A tryptophan sits in a loop of the DNA sulfur modification protein DndE, beside helices that present leucines, a phenylalanine, a cysteine and a glutamate. This largely nonpolar surface is the target site for a nanobody.

Target sequence: MKLQRLRVCEEVDLRLRTLKARTGLTPNLLCRLGFCLSLNDPTPPDPDQYPEDSQREINRYTLTGPWDSLFVALLKERCYQDGFGEDELDSHFRAHVNRGVLILYKQVRELEDLARLV

Starting nanobody: EVQLVESGGGLVQAGGSLRLFCAASGFDVSKYFMAWLRQAPGKRREWVAMILRSNISTYADSVKDRFTISRDNAKNTVSLQMNSLKPEDTAIYFCAADKFIITLLRLQFPHWGQGTQVTVSS

Predicted structure:
């Protein structure tokens, strides 16, 4: 995977601002949680639904933190299960981040709701 | 009843090797994310290695190329081969299992062993 940064789509940028207001968590941490929720969703996300059309750029290594190699391995496993090749990892990383934020937005109204995720 | 039991720890000189074993009962190791974590005295518990359900293995940077995680589905065990050991590898090593990725970020695996001590002398 060669991706070092990504821009989220406009809807996800809006939801990140709302989630930050609800929880006090940074966009990087919210994207990290969302990514993990998206990997648990049995339906593969469609990268074409999440164009890079916002002003919000997320640094990959700030998002993944100390677990970058683990997140890449998890993404490879998920893409393999979904029938996608290694040349599609960058687009699917972005897709899982975007979709994951939307999943998180639907489940979390305040910081305390994060306990249900765990 | 779900149980994880670690073994194979001990005292070893720097540059030496050890192999840790994790025996699982009550669940199938092939259907879980299986991990090794470690905790040195006075430090936070840290992730060391993981083997995914697809047999993809991944490692913390500090142990990459020295440690190898593997799974034996017939014996329902996971092992950690540790080569070129350093004093910094001294820790209690824990085996952990989880079905769901989200719990990995909290280091709150629902299934843990009691740990096995590894001591590396200089």
């Amino acid at each position: 995977m060669k991706l070092q940064r990504l821009r989220v789509c406009e809807e996800v940028d809006l939801r990140l601002r709302t989630l930050k207001a609800r929880t006090g968590l940074t966009p990087n941490l919210l994207c990290r949680l969302g990514f993990c929720l998206s990997l648990n969703d049995p339906t593969p996300p469609d990268p074409d639904q999440y164009p890079e059309d916002s002003q919000r750029e997320i640094n990959r290594y700030t998002l993944t933190g100390p677990w970058d190699s683990l997140f890449v391995a998890l993404l490879k496993e998920r893409c393999y299960q979904d029938g996608f090749g290694e040349d599609e990892l960058d687009s699917h990383f972005r897709a899982h981040v975007n979709r994951g934020v939307l999943i998180l937005y639907k489940q979390v109204r305040e910081l305390e709701d994060l306990a249900r995720l765990v | 009843e779900v149980q994880l039991v670690e073994s194979g720890g001990g005292l070893v000189q720097a540059g030496g090797s050890l192999r840790l074993f994790c025996a699982a009962s009550g669940f199938d190791v092939s259907k879980y994310f299986m991990a090794w974590l470690r905790q040195a005295p006075g430090k936070r518990r840290e992730w060391v290695a993981m083997i995914l359900r697809s047999n993809i293995s991944t490692y913390a940077d500090s142990v990459k190329d020295r440690f190898t995680i593997s799974r034996d589905n017939a014996k329902n065990t996971v092992s950690l081969q540790m080569n070129s050991l350093k004093p910094e590898d001294t820790a209690i090593y824990f085996c952990a299992a989880d079905k769901f990725i989200i719990t990995l970020l909290r280091l709150q695996f629902p299934h843990w062993g009691q740990g096995t001590q590894v001591t590396v002398s200089s």

All structures and binding changes here are computed predictions, not laboratory measurements. Residues are numbered sequentially along each chain, with no antibody numbering scheme.

In the starting model, the nanobody's CDR2 lies along the target helix bearing S69, L70, A73, L74 and E77. Its CDR3 reaches target C36 and neighbouring residues, while framework W47 meets the target's loop tryptophan, W67. Each variant is made from the baseline, the best design so far, and compared with it. All substitutions are in the binder.

Variant L52→Q/Y59→F is predicted to bind more loosely than the starting design, which remains the baseline. Binder L52 originally rests against target A73, L74 and E77, and the backbone of binder Y59 hydrogen-bonds to target S69. The variant cannot be placed reliably, so its contacts are unknown. A polar glutamine may suit that alanine and leucine surface poorly, but the two substitutions cannot be separated.

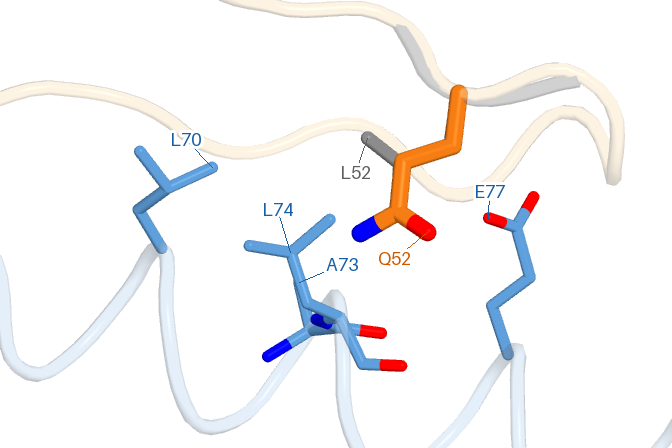
L52→Q is laid onto the earlier design's pose, with the old side chain gray, the new one orange, and target L70, A73, L74 and E77 blue. Throughout, dashed lines are the polar contacts of just the one model drawn; the text goes by what most predictions agree on, which may be fewer bonds.

The modelled interaction of T58→A/L105→I gains strength over the baseline. In CDR2, alanine gives up the threonine's hydrogen bonds to target S69 and its contact with A73, keeping L70. In CDR3, isoleucine stays against target W67 and F71 but leaves C36. Elsewhere, binder L104 meets target W67, and binder R106 adds a hydrogen bond to the backbone of target A115. The substituted residues only lose contacts, so the gain may reflect a better seating of CDR3. Both substitutions carry forward.

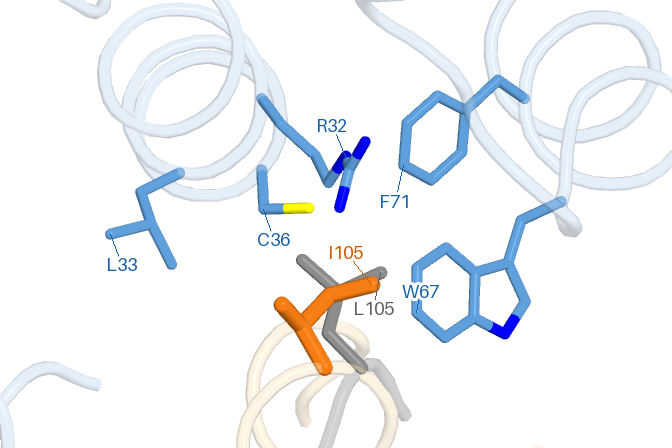
L105→I is shown with target C36, W67 and F71.

The model estimates that F33→Y/I101→V boosts binding. In CDR1, tyrosine keeps the phenylalanine's contact with target L74, and its hydroxyl finds no hydrogen-bond partner on the target. In CDR3, the baseline's I101 touches target C36, L70 and L74, whereas the shorter valine retains C36 and L74. Both positions still offer nonpolar surface to nonpolar partners, but the contacts do not explain the gain. The pair joins the baseline.

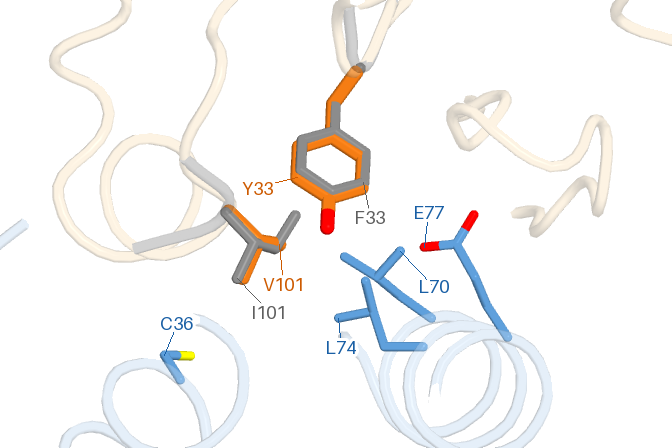
F33→Y and I101→V appear beside target C36, L70, L74 and E77.

Relative to the baseline, A58→Q/F100→H is expected to bind about the same. Glutamine keeps the alanine's contact with target L70, reaches A73 and hydrogen-bonds to S69. In CDR3, histidine retains the phenylalanine's contact with target V118 but loses N40. Among other shifts, binder R53 gains a salt bridge to target E77, while binder L52 and I56 draw away from that glutamate. Gains and losses may cancel, and neither substitution is kept.

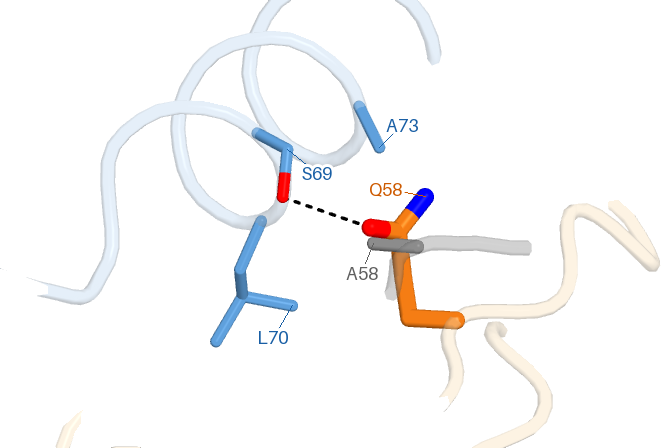
A58→Q is shown with target S69, L70 and A73.

Variant T103→R is predicted to bind more tightly than the baseline. This CDR3 threonine has no steady partner, whereas arginine grazes target L117 and V118, and binder V101 gains contact with target L39. A lone substitution can take the credit, although such light contact is an incomplete explanation. The long, positive side chain may favor the end of the target chain or help position the loop. R103 carries forward.

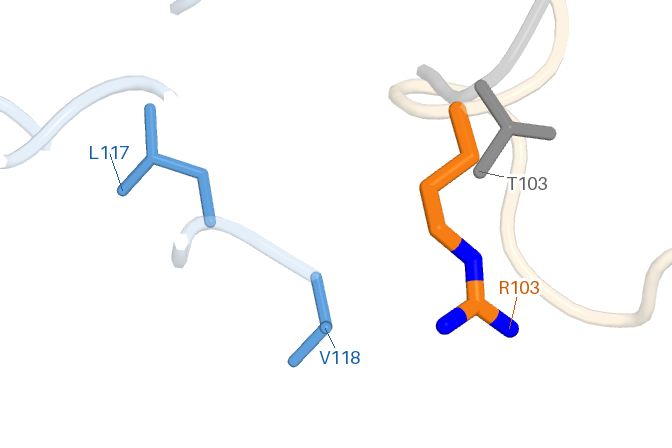
T103→R appears beside target L117 and V118.

The computed interaction of F100→N/Q108→L loses strength against the baseline. The binder's F100 ring lies against target V118, while asparagine only brushes N40 and V118. Leucine at CDR3 position 108 just reaches target V118, where glutamine has no steady contact. Binder V101 also loses target L39, and binder I102 loses target L33 and V118, suggesting that the loop fits less closely. The pair is discarded.

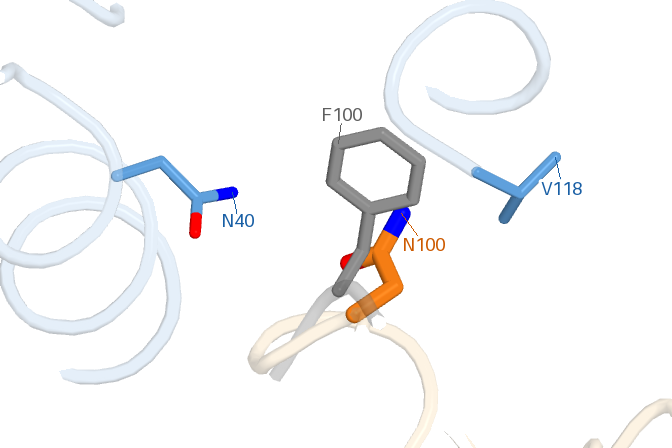
F100→N is shown with target N40 and V118.

The model estimates that I102→L/Q108→L diminishes binding. Binder I102 nestles among target L33, C36, L37, L117 and V118. Leucine has the same volume but branches farther from the backbone, and it misses L37. Position 108 makes no steady contact before or after, and binder V101 again loses target L39. A poorer fit at 102 is plausible, but Q108→L, shared with the previous variant, could also be responsible. The baseline stands.

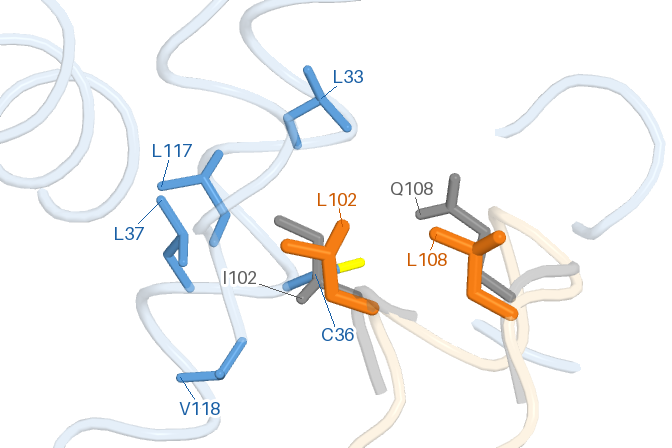
I102→L and Q108→L appear with target L33, C36, L37, L117 and V118.

Relative to the baseline, S54→N/Y59→R is expected to bind worse. The hydroxyl of binder S54 hydrogen-bonds to target E77; asparagine loses that bond while preserving the backbone bond and close contact. Arginine at 59 keeps the backbone bond to target S69. Binder R53 gains a salt bridge to target E77, apparently too little compensation. Serine's short reach may suit the carboxylate, although removing the tyrosine may also cost something. Neither substitution is kept.

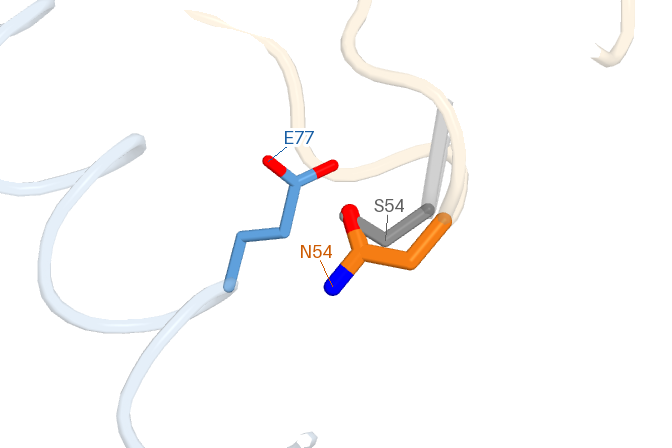
S54→N is shown beside target E77.

Variant F100→N, now on its own, is predicted to bind more loosely than the baseline. Contact with target V118 gives way to a glancing touch on N40, and binder I102 loses target L33. The substitution is therefore unfavorable even without Q108→L. Since the earlier histidine keeps the V118 contact, a ring here may both cover that valine and support the neighbouring loop. F100 stays.

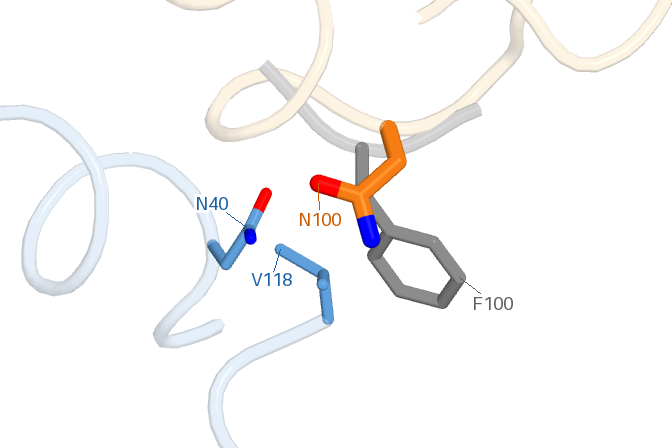
F100→N appears near target N40 and V118.

The modelled interaction of I102→L/R106→L roughly keeps the strength of the baseline. Leucine at 102 again misses target L37. In CDR3, R106 hydrogen-bonds to the backbone of target L114 and L117, whereas its replacement only skims L33 and V118. Meanwhile, binder F100 gains target N40 and L117, and binder R103 settles against target V118. These additions may offset the losses, and the baseline is unchanged.

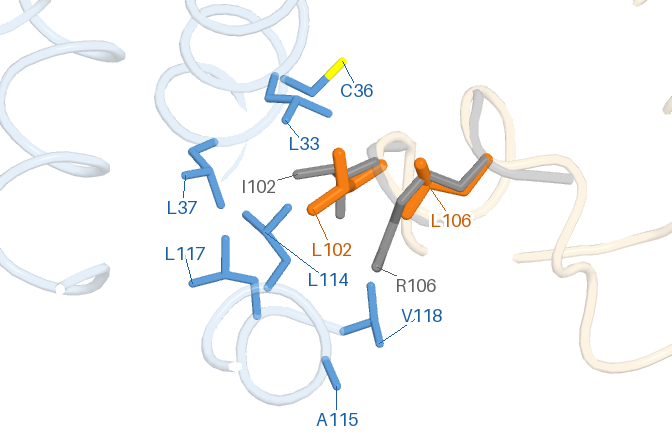
I102→L and R106→L are shown with target L33, L37, L114, L117 and V118.

The model estimates that L52→G/I56→V greatly diminishes binding. Glycine removes the side chain that covers target A73 and L74, leaving only a faint contact with E77. Nearby in CDR2, valine keeps the isoleucine's contacts with target A73 and E77 but falls short of K76. Although binder M50 now reaches target L74, the missing leucine probably leaves a gap, and glycine may also loosen the loop. The pair is discarded.

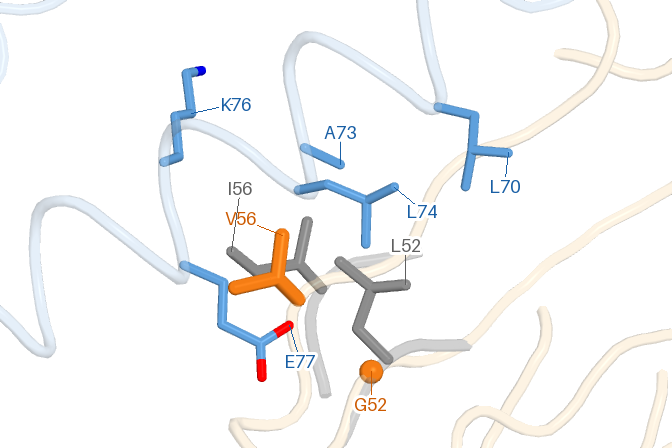
L52→G and I56→V appear with target A73, L74, K76 and E77.

Relative to the baseline, L52→Y/Y59→Q is expected to bind far worse. Despite its size, tyrosine at 52 loses target A73 and L74 and touches only E77. Binder R53 also loses its backbone hydrogen bond to that glutamate, while glutamine at 59 retains the backbone bond to target S69. A broad, rigid ring may be unable to occupy the leucine's space. Neither substitution is kept.

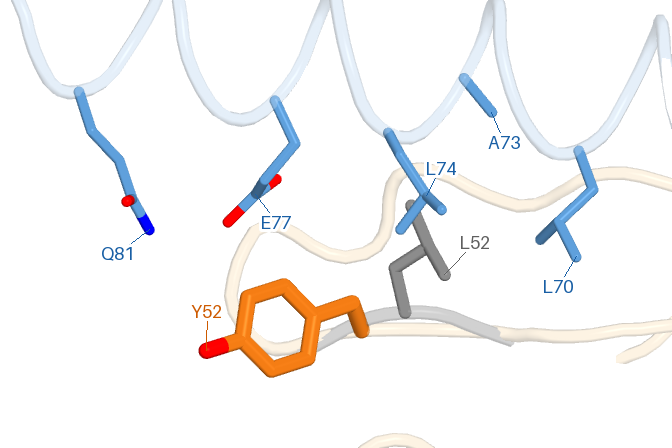
L52→Y is shown with target A73, L74, E77 and Q81.

Variant I105→F/R106→M is predicted to be on par with the baseline. Phenylalanine meets target C36, W67 and F71, just as isoleucine does in the current baseline. Methionine trades the arginine's hydrogen bonds to the target backbone for nonpolar contact with L114. Binder F100 gains target N40, while binder V101 and I102 lose target L39 and V118, respectively. The aromatic patch seems to accept different hydrophobic shapes, but the baseline stands.

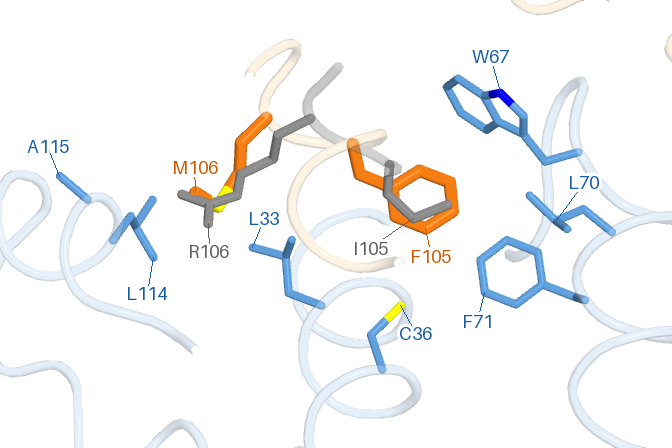
I105→F and R106→M appear with target C36, W67, F71 and L114.

The computed interaction of L52→G/Y59→L loses a great deal of strength against the baseline. Glycine again gives up target A73 and L74, while leucine at 59 preserves the backbone bond to target S69. Among wider shifts, binder A58 leaves target L70 and binder R106 loses its bond to target L117. The recurring loss suggests that binder L52 is important, although it is never replaced alone. The pair is discarded.

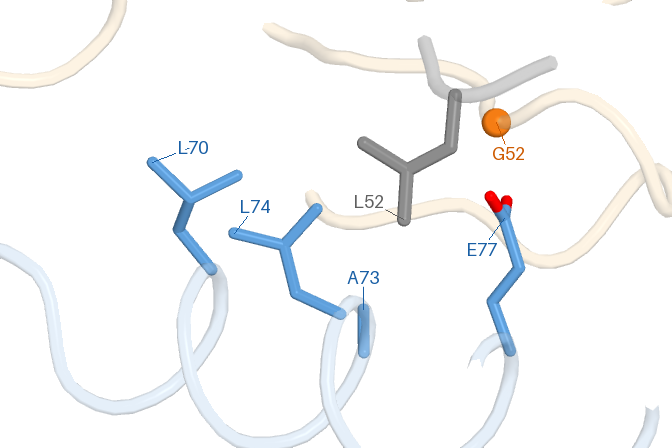
L52→G is shown with target L70, A73, L74 and E77.

The model estimates that A58→V/R103→G sharply diminishes binding. Valine touches target S69 and L70 as alanine does, but the adjacent binder Y59 loses its backbone hydrogen bond to S69. Glycine at 103 removes the light contacts with target L117 and V118. Losing the favorable arginine probably contributes, and valine may disturb the local backbone, but their shares are unknown. The baseline is unchanged.

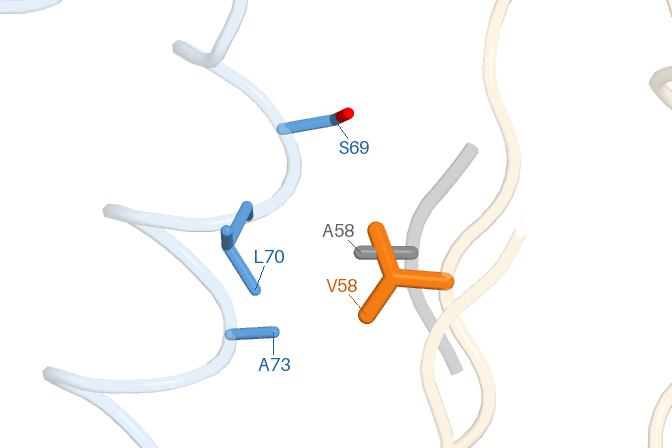
A58→V appears beside target S69, L70 and A73.

Relative to the baseline, Y33→F/R53→F is expected to bind far worse. Position 33 still touches target L74, and phenylalanine at 53 keeps the backbone bond to target E77 while leaning against that residue. Binder S54 shifts its packing from target E77 to Y80, and binder R106 loses its bond to target L114. Replacing a positive charge with a nonpolar ring beside a carboxylate is plausibly costly, though the lost tyrosine hydroxyl may matter too. Neither substitution is kept.

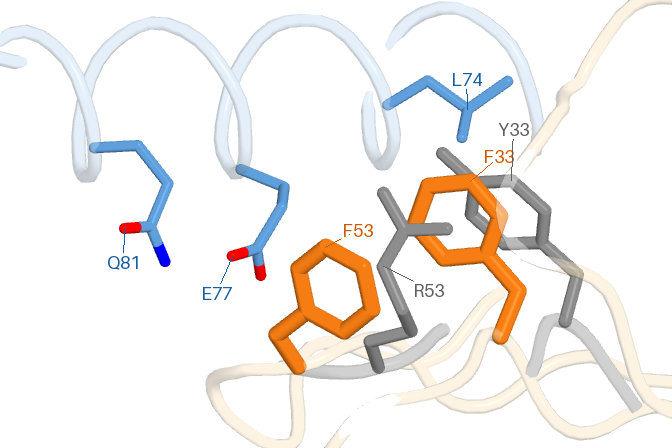
Y33→F and R53→F are shown with target L74, E77 and Q81.

Variant S57→T is predicted to be on par with the baseline. Serine and threonine at this CDR2 position both make only marginal contact with target A73. The added methyl group apparently finds little to cover or obstruct, and serine stays.

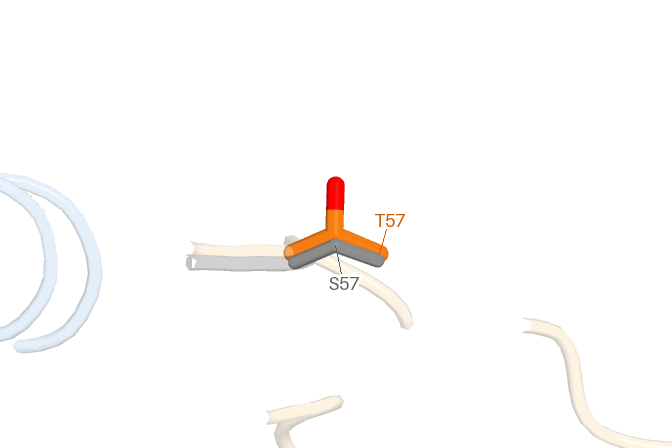
S57→T is shown with no target residue close enough to be drawn.

The modelled interaction of L104→V keeps about the strength of the baseline. This CDR3 leucine has no steady target contact in the current model, and valine only brushes target W67 and L70. Binder R106 loses its bond to the backbone of target L117 at no evident cost. Position 104 seems peripheral, and leucine stays.

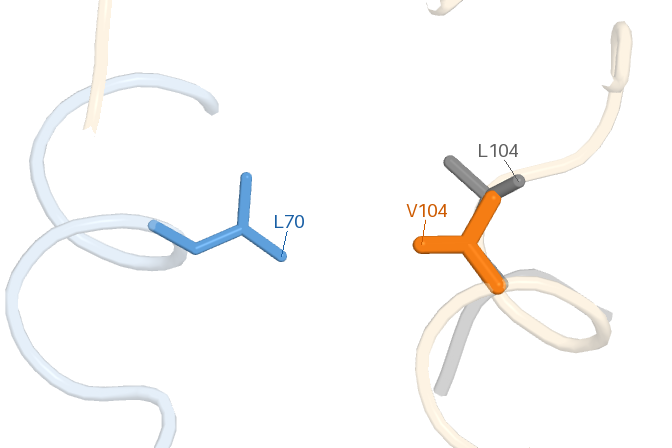
L104→V appears beside target L70.

The best design overall carries F33→Y/T58→A/I101→V/T103→R/L105→I. It is predicted to bind far better than the starting nanobody, and its interface is modelled with confidence.

Final nanobody: EVQLVESGGGLVQAGGSLRLFCAASGFDVSKYYMAWLRQAPGKRREWVAMILRSNISAYADSVKDRFTISRDNAKNTVSLQMNSLKPEDTAIYFCAADKFVIRLIRLQFPHWGQGTQVTVSS

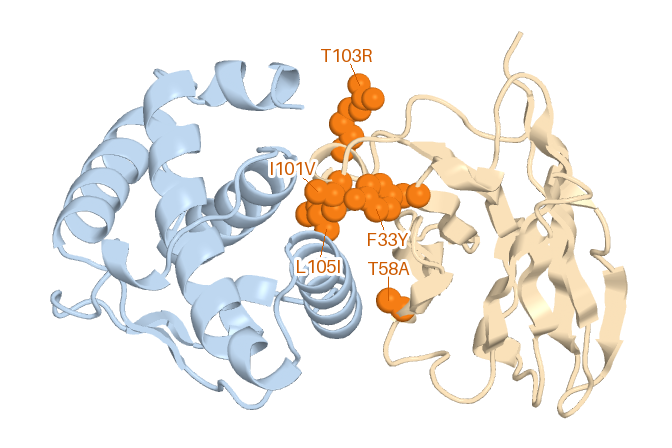
The whole final complex is shown with the target pale blue, the binder pale orange, and the side chains that differ from the start as orange spheres.

The predictions favor a binder that covers DndE's nonpolar surface closely and gives its E77 polar partners. Over target A73 and L74, they favor leucine at binder position 52, flanked by Y33 and I56, with binder W47, M50 and A58 covering target L70. Beside target E77, they favor a positive residue at 53 and a small hydroxyl at 54. Binder position 59 bonds through its backbone, yet tyrosine remains the cautious choice, since every pair that replaces it is predicted to be weaker.

In CDR3, the predictions favor a ring at 100 against target V118, branched hydrophobic residues at 101 and 102 around target C36, arginine at 103, and a hydrophobic side chain at 105 against target W67 and F71. Binder positions 57 and 104 tolerate conservative changes, and the hydrogen bonds of R106 appear replaceable.

The clearest single substitution to avoid is F100→N. On the less direct evidence of paired substitutions, the predictions also disfavor glycine, glutamine or tyrosine at 52, phenylalanine at 53, asparagine at 54, glycine at 103 and leucine at 108.